Client: What is the target, and where does the binder sit on it?

Consultant: It is a CdiI immunity protein domain-containing protein from Pseudomonas. The binder, a nanobody, sits on a mostly helical surface that extends to the target's C-terminal tail. Every structure and binding effect here is computed rather than measured.

Client: The target sequence is: MKTDQYANLSRLLGCYFHQDWTEEFSDSNHVFEEIVKCEPLSCLRDSVKEIEHLLSQPMTETDYSEIMTTTLGCYFEPSSEHTHYSDWLSKMAIYFTSQQ

The starting nanobody is: QVQLQESGGGLVQPGSSLRLSCAASGFDFDDYAMHWVRQAPGKGPEWVSIILALGGITNYATSVKGRFSISRDNPSKTLYLQMNSLRPEDSAVYYCARVVYEDDPGNDYIGPDYRGQGTQVTVSS

The two are predicted to dock like this:
Amino acid sequence: MKTDQYANLSRLLGCYFHQDWTEEFSDSNHVFEEIVKCEPLSCLRDSVKEIEHLLSQPMTETDYSEIMTTTLGCYFEPSSEHTHYSDWLSKMAIYFTSQQ
Amino acid sequence: QVQLQESGGGLVQPGSSLRLSCAASGFDFDDYAMHWVRQAPGKGPEWVSIILALGGITNYATSVKGRFSISRDNPSKTLYLQMNSLRPEDSAVYYCARVVYEDDPGNDYIGPDYRGQGTQVTVSS
Repeated sequence: MKTDQYANLSRLLGCYFHQDWTEEFSDSNHVFEEIVKCEPLSCLRDSVKEIEHLLSQPMTETDYSEIMTTTLGCYFEPSSEHTHYSDWLSKMAIYFTSQQ
Repeated sequence: QVQLQESGGGLVQPGSSLRLSCAASGFDFDDYAMHWVRQAPGKGPEWVSIILALGGITNYATSVKGRFSISRDNPSKTLYLQMNSLRPEDSAVYYCARVVYEDDPGNDYIGPDYRGQGTQVTVSS
């Protein structure tokens, strides 16, 4: 899968959910709050569109795990919050839309 | 000019179903998340549901979750609300609204952008 169609999402995930993100934030909700606080509304809007496109693809959770960790550089582990990547991404998109 | 036209309301008995429609024109419907909001007499607006631009991501107020289903048909520029197992407390005027962005032309507000007259739903007890 090409990564350039998810460039905005990849930048956000790599920057905020980096290798040591749990040293800075207690859970993913606090990271979402920081993203909304620090990022332009255009970035939030574009990220929502990229999330929607990603979730529209016929993928398994194994496919999500590969894309999220290797392609998009995300260090969030869904099991740590009793969720799946697809549900977690949906929550992010709703949160960003509510802040616009 | 942005227009939203709600339809499909009516007077029904408890336990009945209704399907509301919202016809959109005057903007790129496919680019906007959409809300359903309702307002009962003497009360403030109550958010009901949201659907994101591609239609794959939805959310609902707790009071309607499991009974209502939001959908959209982007080719026909139409938003829907399927309401099942209707209760007297669902009686309200229902409005569709688009989620507006701060950088949209002429927008000074954050939140739902109401442009329609609404459609009355009355569930007789």

Numbering each chain sequentially, without an antibody scheme, how do they meet?

Consultant: In the binder's CDR2, Leu52, Ile57 and Asn59 gather around target Ile94, while the backbones of Ala53 and Leu54 hydrogen-bond to target Glu52. In CDR3, Tyr101 and Asp103 contact target Arg45.

Client: The first design changes binder Ala53, with its backbone bond to target Glu52. Does Ala53Gly bind more tightly or more loosely than the start?

Consultant: Neither; it is predicted to bind about as well, so the start remains the incumbent, the best design so far and the base for each change. Glycine keeps the backbone bond, suggesting the methyl group matters little. Binder Asp104 also gains a salt bridge to target Arg45, without evident benefit.

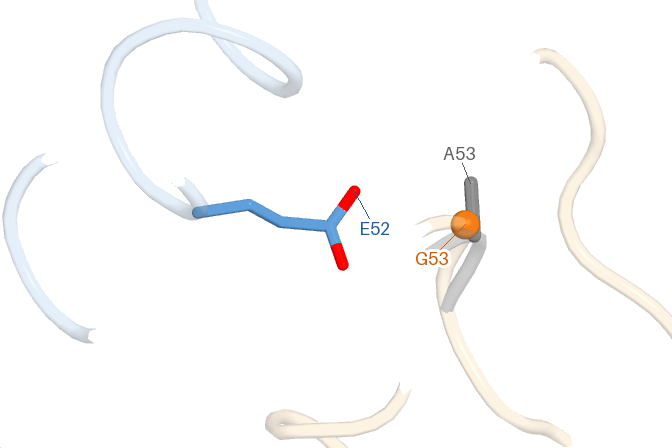
Ala53Gly beside target Glu52, with the old side chain in gray, the new in orange and target residues in blue. Dashes in these pictures mark polar contacts in a single prediction; the description keeps to bonds found in a majority of the models.

Client: Binder Asn59 rests against target Ile94. Does Asn59Glu do anything to binding?

Consultant: Yes, it strengthens predicted binding, and this design becomes the incumbent. Glu59 rests against the same isoleucine. Its extra length or charge may help, but the contacts don't show why.

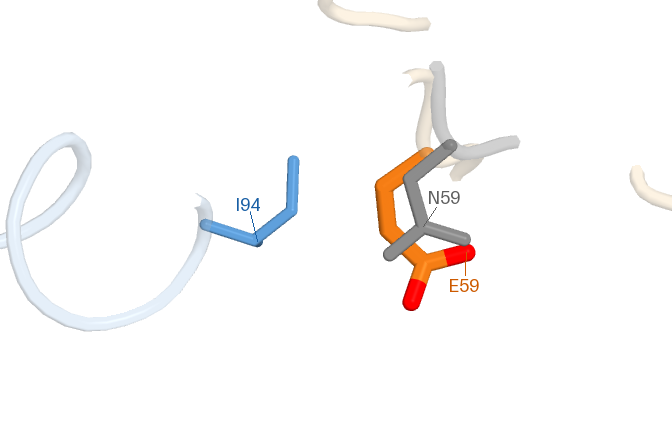
Asn59Glu beside target Ile94.

Client: Now Glu59Asn, at that same contact, comes with Asn107Ser, at a CDR3 position with no lasting target contact. Up, down or flat?

Consultant: Down, in the prediction, so Glu59 stays. Asn59 still meets target Ile94, and Ser107 finds no stable partner. Given the previous comparison, losing the glutamate is the likely cause.

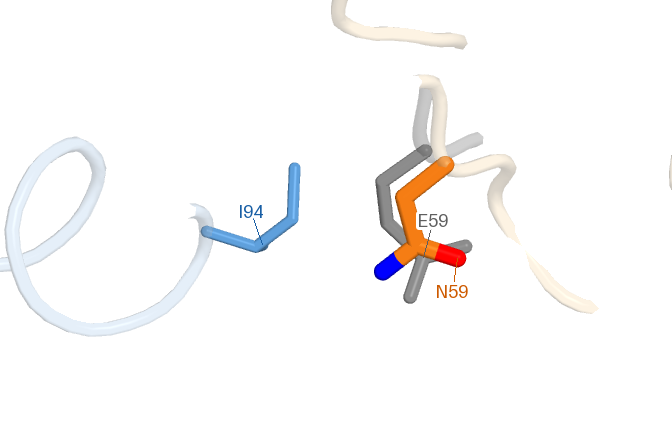
Glu59Asn beside target Ile94.

Client: With Asn107Leu alone, at that unengaged binder position, is binding tighter or looser?

Consultant: About the same, as modelled, and the change is not kept. Leucine makes no lasting contact either, so its hydrophobic side chain presumably has nothing to bury against.

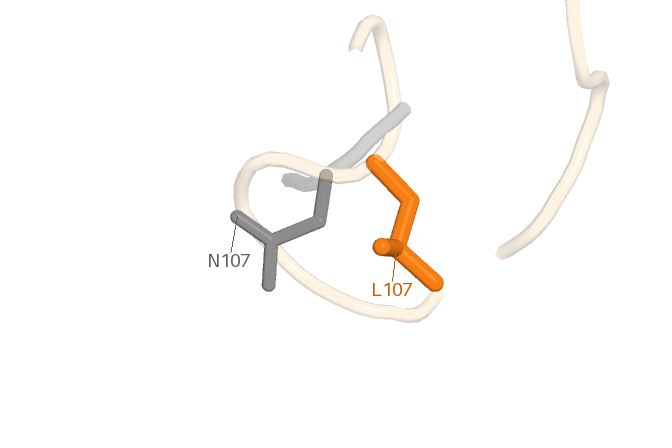
Asn107Leu, with no target residue near enough to draw.

Client: Binder Leu54 lies against target Glu52 and hydrogen-bonds to it through the backbone. Does Leu54Arg have any effect?

Consultant: Not really; it is predicted to be neutral, and the incumbent stands. Arginine keeps both interactions and reaches target His53. It forms no salt bridge with the nearby glutamate, which may be why its positive charge brings no gain.

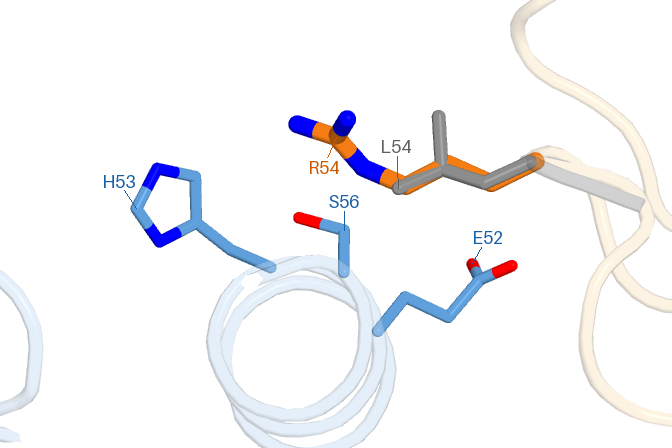
Leu54Arg with target Glu52, His53 and Ser56.

Client: In CDR2, Thr58 grazes target Ile94, and Glu59 sits against it. Up, down or flat after Thr58Phe with Glu59Trp?

Consultant: Sharply down, by prediction, with no reliable placement of the binder. Two adjacent aromatic rings may crowd the interface, but neither change can be blamed alone.

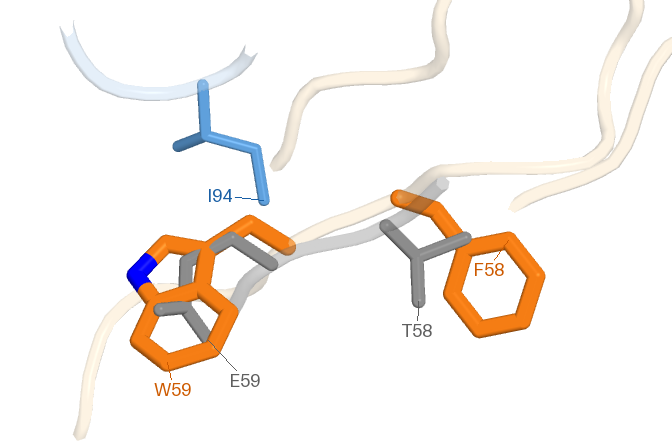
Thr58Phe and Glu59Trp with target Ile94.

Client: Binder Leu52 nestles among target Glu52, Ala93, Ile94 and Thr97. Does Leu52Arg tighten or loosen binding?

Consultant: The expected binding is far looser, and the model is too uncertain to give contacts. Despite the target glutamate, this patch is largely nonpolar, and burying a long, charged side chain there is probably costly.

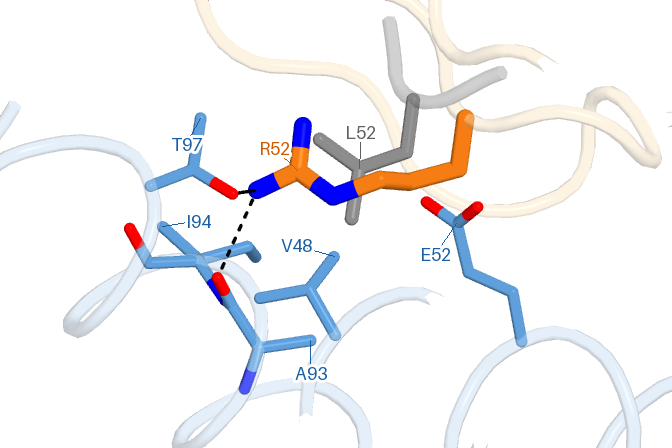
Leu52Arg among target Val48, Glu52, Ala93, Ile94 and Thr97.

Client: Binder Glu59 contacts target Ile94, while Val100 in CDR3 just brushes target Gln100. Does Glu59Tyr with Val100Met make a difference?

Consultant: Yes, it greatly weakens predicted binding, leaving no trustworthy arrangement of the complex. Both designs with an aromatic at binder position 59 fare badly, which hints at crowding, though each carries a second change.

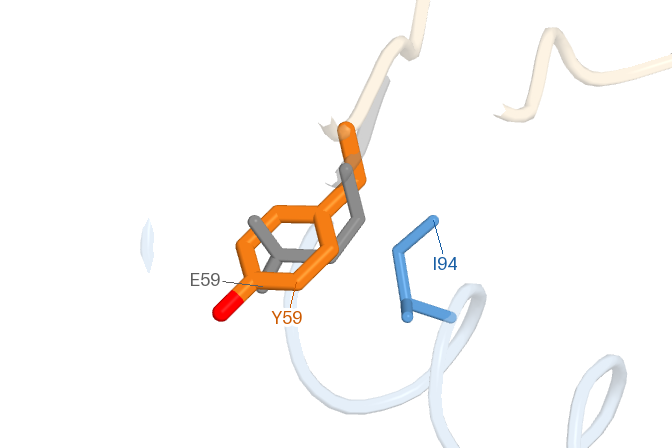
Glu59Tyr beside target Ile94.

Client: Back to binder Leu54 and its backbone bond to target Glu52. Up, down or flat with Leu54Pro?

Consultant: Far down, as computed, and the binder's position becomes uncertain. Proline lacks the backbone NH that can donate a hydrogen bond to a carboxylate, and it restricts loop shape. Either could disrupt this contact.

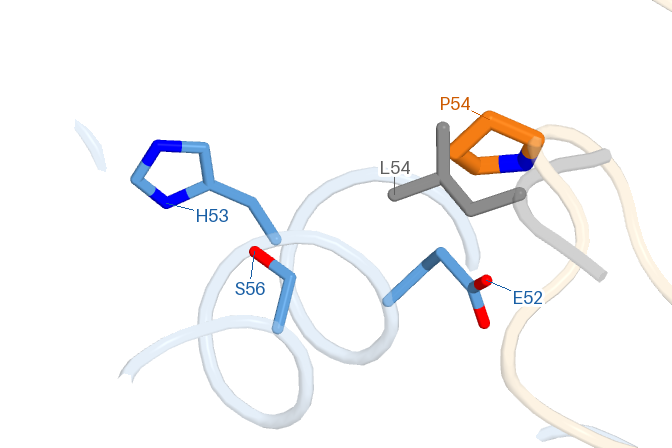
Leu54Pro with target Glu52, His53 and Ser56.

Client: Neither Glu102 nor Asp104 in CDR3 holds a steady target contact. Is Glu102Arg with Asp104Ser tighter or looser than the incumbent?

Consultant: Tighter, the prediction says, and both changes carry forward. Arg102 only skims target Leu41, and Ser104 has no lasting partner, so contacts explain little. Making this acidic loop less negative might alter its shape or reduce repulsion, but the two changes cannot be separated.

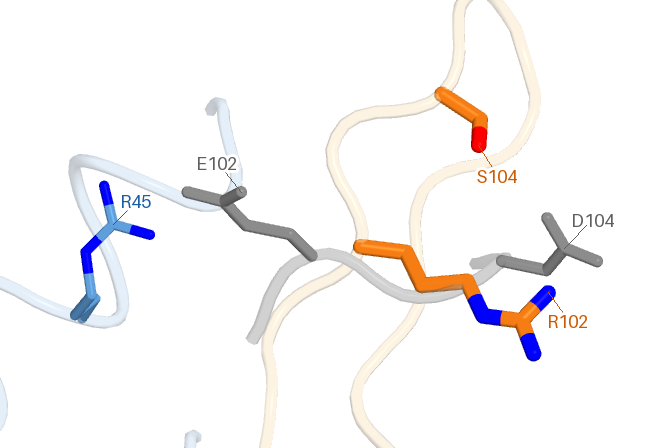
Glu102Arg and Asp104Ser with target Arg45.

Client: Asp31 in CDR1 lightly touches target Lys49. Does Asp31Asn do anything?

Consultant: Yes, it weakens modelled binding, so aspartate stays. Asparagine keeps the light touch and a similar shape but has no charge, suggesting that attraction to the lysine matters even without close contact.

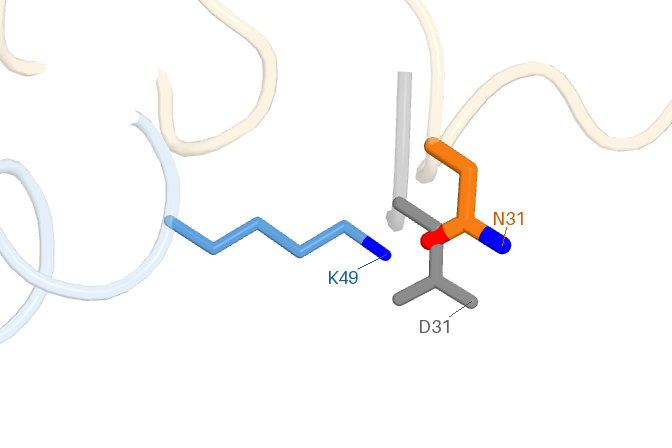
Asp31Asn beside target Lys49.

Client: Asp108 in CDR3 grazes target Leu41. Up, down or flat after Asp108Asn?

Consultant: Flat, by prediction, and the incumbent keeps Asp108. Asparagine has no steady target contact. Neither the faint touch nor the charge seems important in this design.

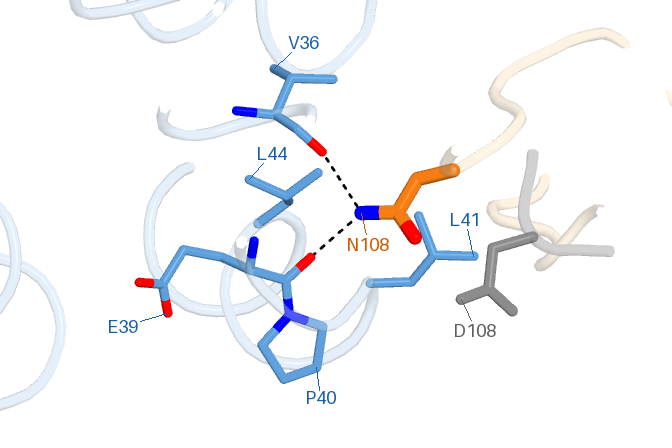
Asp108Asn with target Val36, Glu39, Pro40, Leu41 and Leu44.

Client: Binder Leu54 still lies against target Glu52. Does Leu54Phe bind more tightly or more loosely?

Consultant: More loosely, as predicted. Yet phenylalanine keeps leucine's interactions and adds target His53, while binder Asp31 gains a salt bridge to target Lys49. These contacts don't explain the loss. Since flexible arginine is tolerated here, the ring's rigidity may matter more than its size.

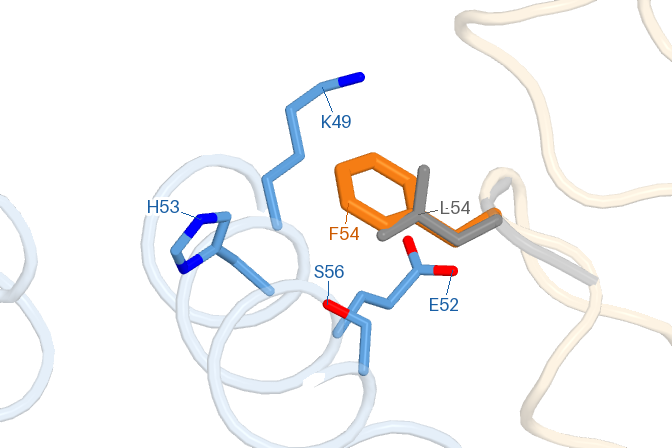
Leu54Phe with target Lys49, Glu52, His53 and Ser56.

Client: Binder Ile57 fits among target Glu52, Leu55, Ser90 and Ile94, and Tyr109 in CDR3 brushes target Leu41. Does Ile57Phe with Tyr109His affect binding?

Consultant: Yes, computed binding is much weaker, with no dependable structure to inspect. The ring may overfill isoleucine's niche, although Tyr109His could also contribute.

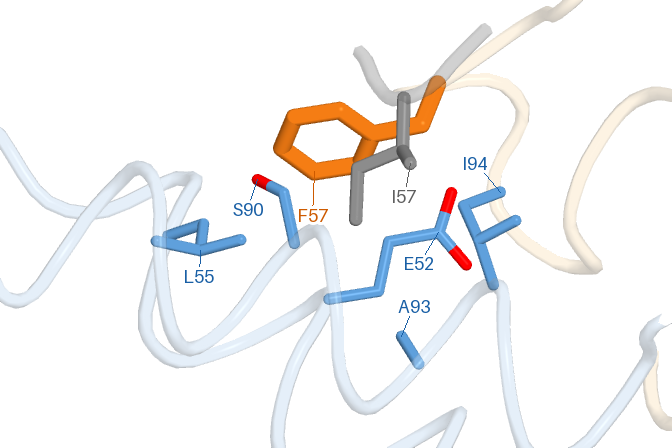
Ile57Phe among target Glu52, Leu55, Ser90, Ala93 and Ile94.

Client: And Ile57Tyr alone, in that same niche: up, down or flat?

Consultant: Steeply down in the prediction, again without a reliable placement. Here the loss belongs to binder position 57, supporting the idea that this spot suits a compact aliphatic side chain better than an aromatic ring.

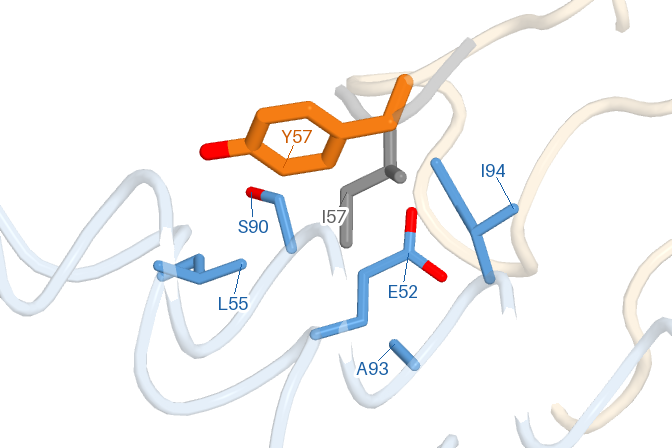
Ile57Tyr among target Glu52, Leu55, Ser90, Ala93 and Ile94.

Client: Ala33 in CDR1 makes a glancing contact with target Thr97. Is Ala33Ser tighter or looser?

Consultant: Much tighter, as modelled, making it the incumbent. Ser33 itself still only grazes that threonine. Elsewhere, binder Tyr101 gains a hydrogen bond to the backbone of target Phe96, binder Asp108 gains a backbone hydrogen bond with target Gln99, and binder Ile110 settles against target Ser98. Binder Leu52 loses its packing against target Ile94 and Thr97. The hydroxyl probably acts indirectly, helping CDR3 sit against the target's tail.

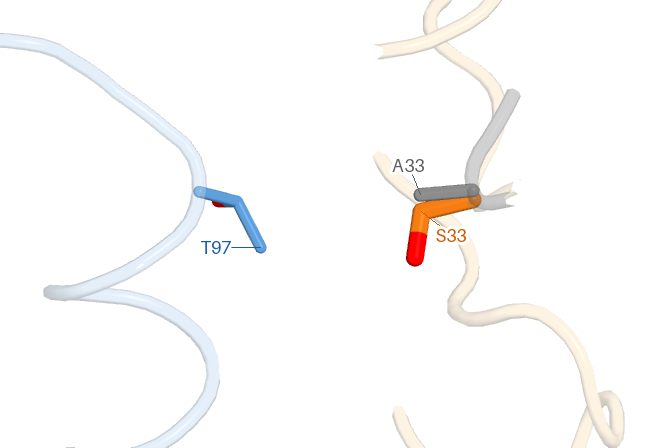
Ala33Ser beside target Thr97.

Client: Which design is best overall?

Consultant: That one, carrying Ala33Ser, Asn59Glu, Glu102Arg and Asp104Ser. It is predicted to bind far better than the start, with a confidently modelled interface. Its sequence is: QVQLQESGGGLVQPGSSLRLSCAASGFDFDDYSMHWVRQAPGKGPEWVSIILALGGITEYATSVKGRFSISRDNPSKTLYLQMNSLRPEDSAVYYCARVVYRDSPGNDYIGPDYRGQGTQVTVSS

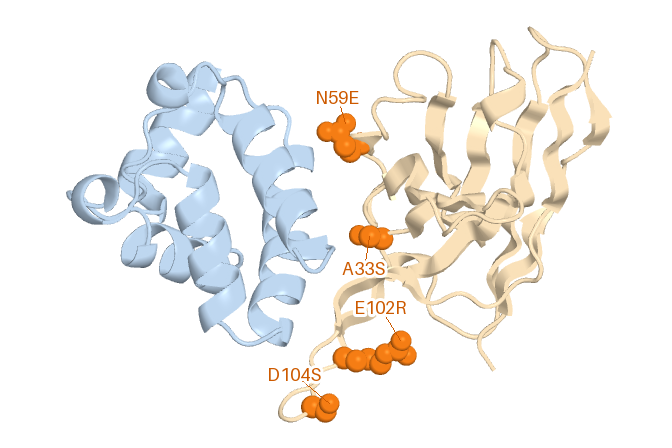
The whole final complex, with the target in pale blue, the binder in pale orange and side chains that differ from the start as orange spheres.

Client: What does this target want from a binder?

Consultant: The predictions favor two contact regions. In CDR2, they favor aliphatic side chains: Leu52 against target Glu52 and Ala93, and Ile57 against target Leu55, Ser90 and Ile94. Binder positions 53 and 54 need backbones able to hydrogen-bond to target Glu52. Alanine or glycine serves at 53, and leucine or arginine at 54.

In CDR3, aromatic Tyr101 lies against target Leu41, Leu44 and Arg45 and hydrogen-bonds to target Phe96. Hydrophobic binder Ile110 covers target Leu41 and Thr97 through Gln99. These roles rest on the modelled structure, since neither position is varied.

Around those regions, the predictions favor a binder with serine at 33, acidic residues at 31 and 59, and Arg102 paired with Ser104. They argue against arginine at 52, proline or phenylalanine at 54, and tyrosine at 57. Phenylalanine at 57 and aromatics at 58 or 59 also look best avoided, though that evidence comes only from paired changes.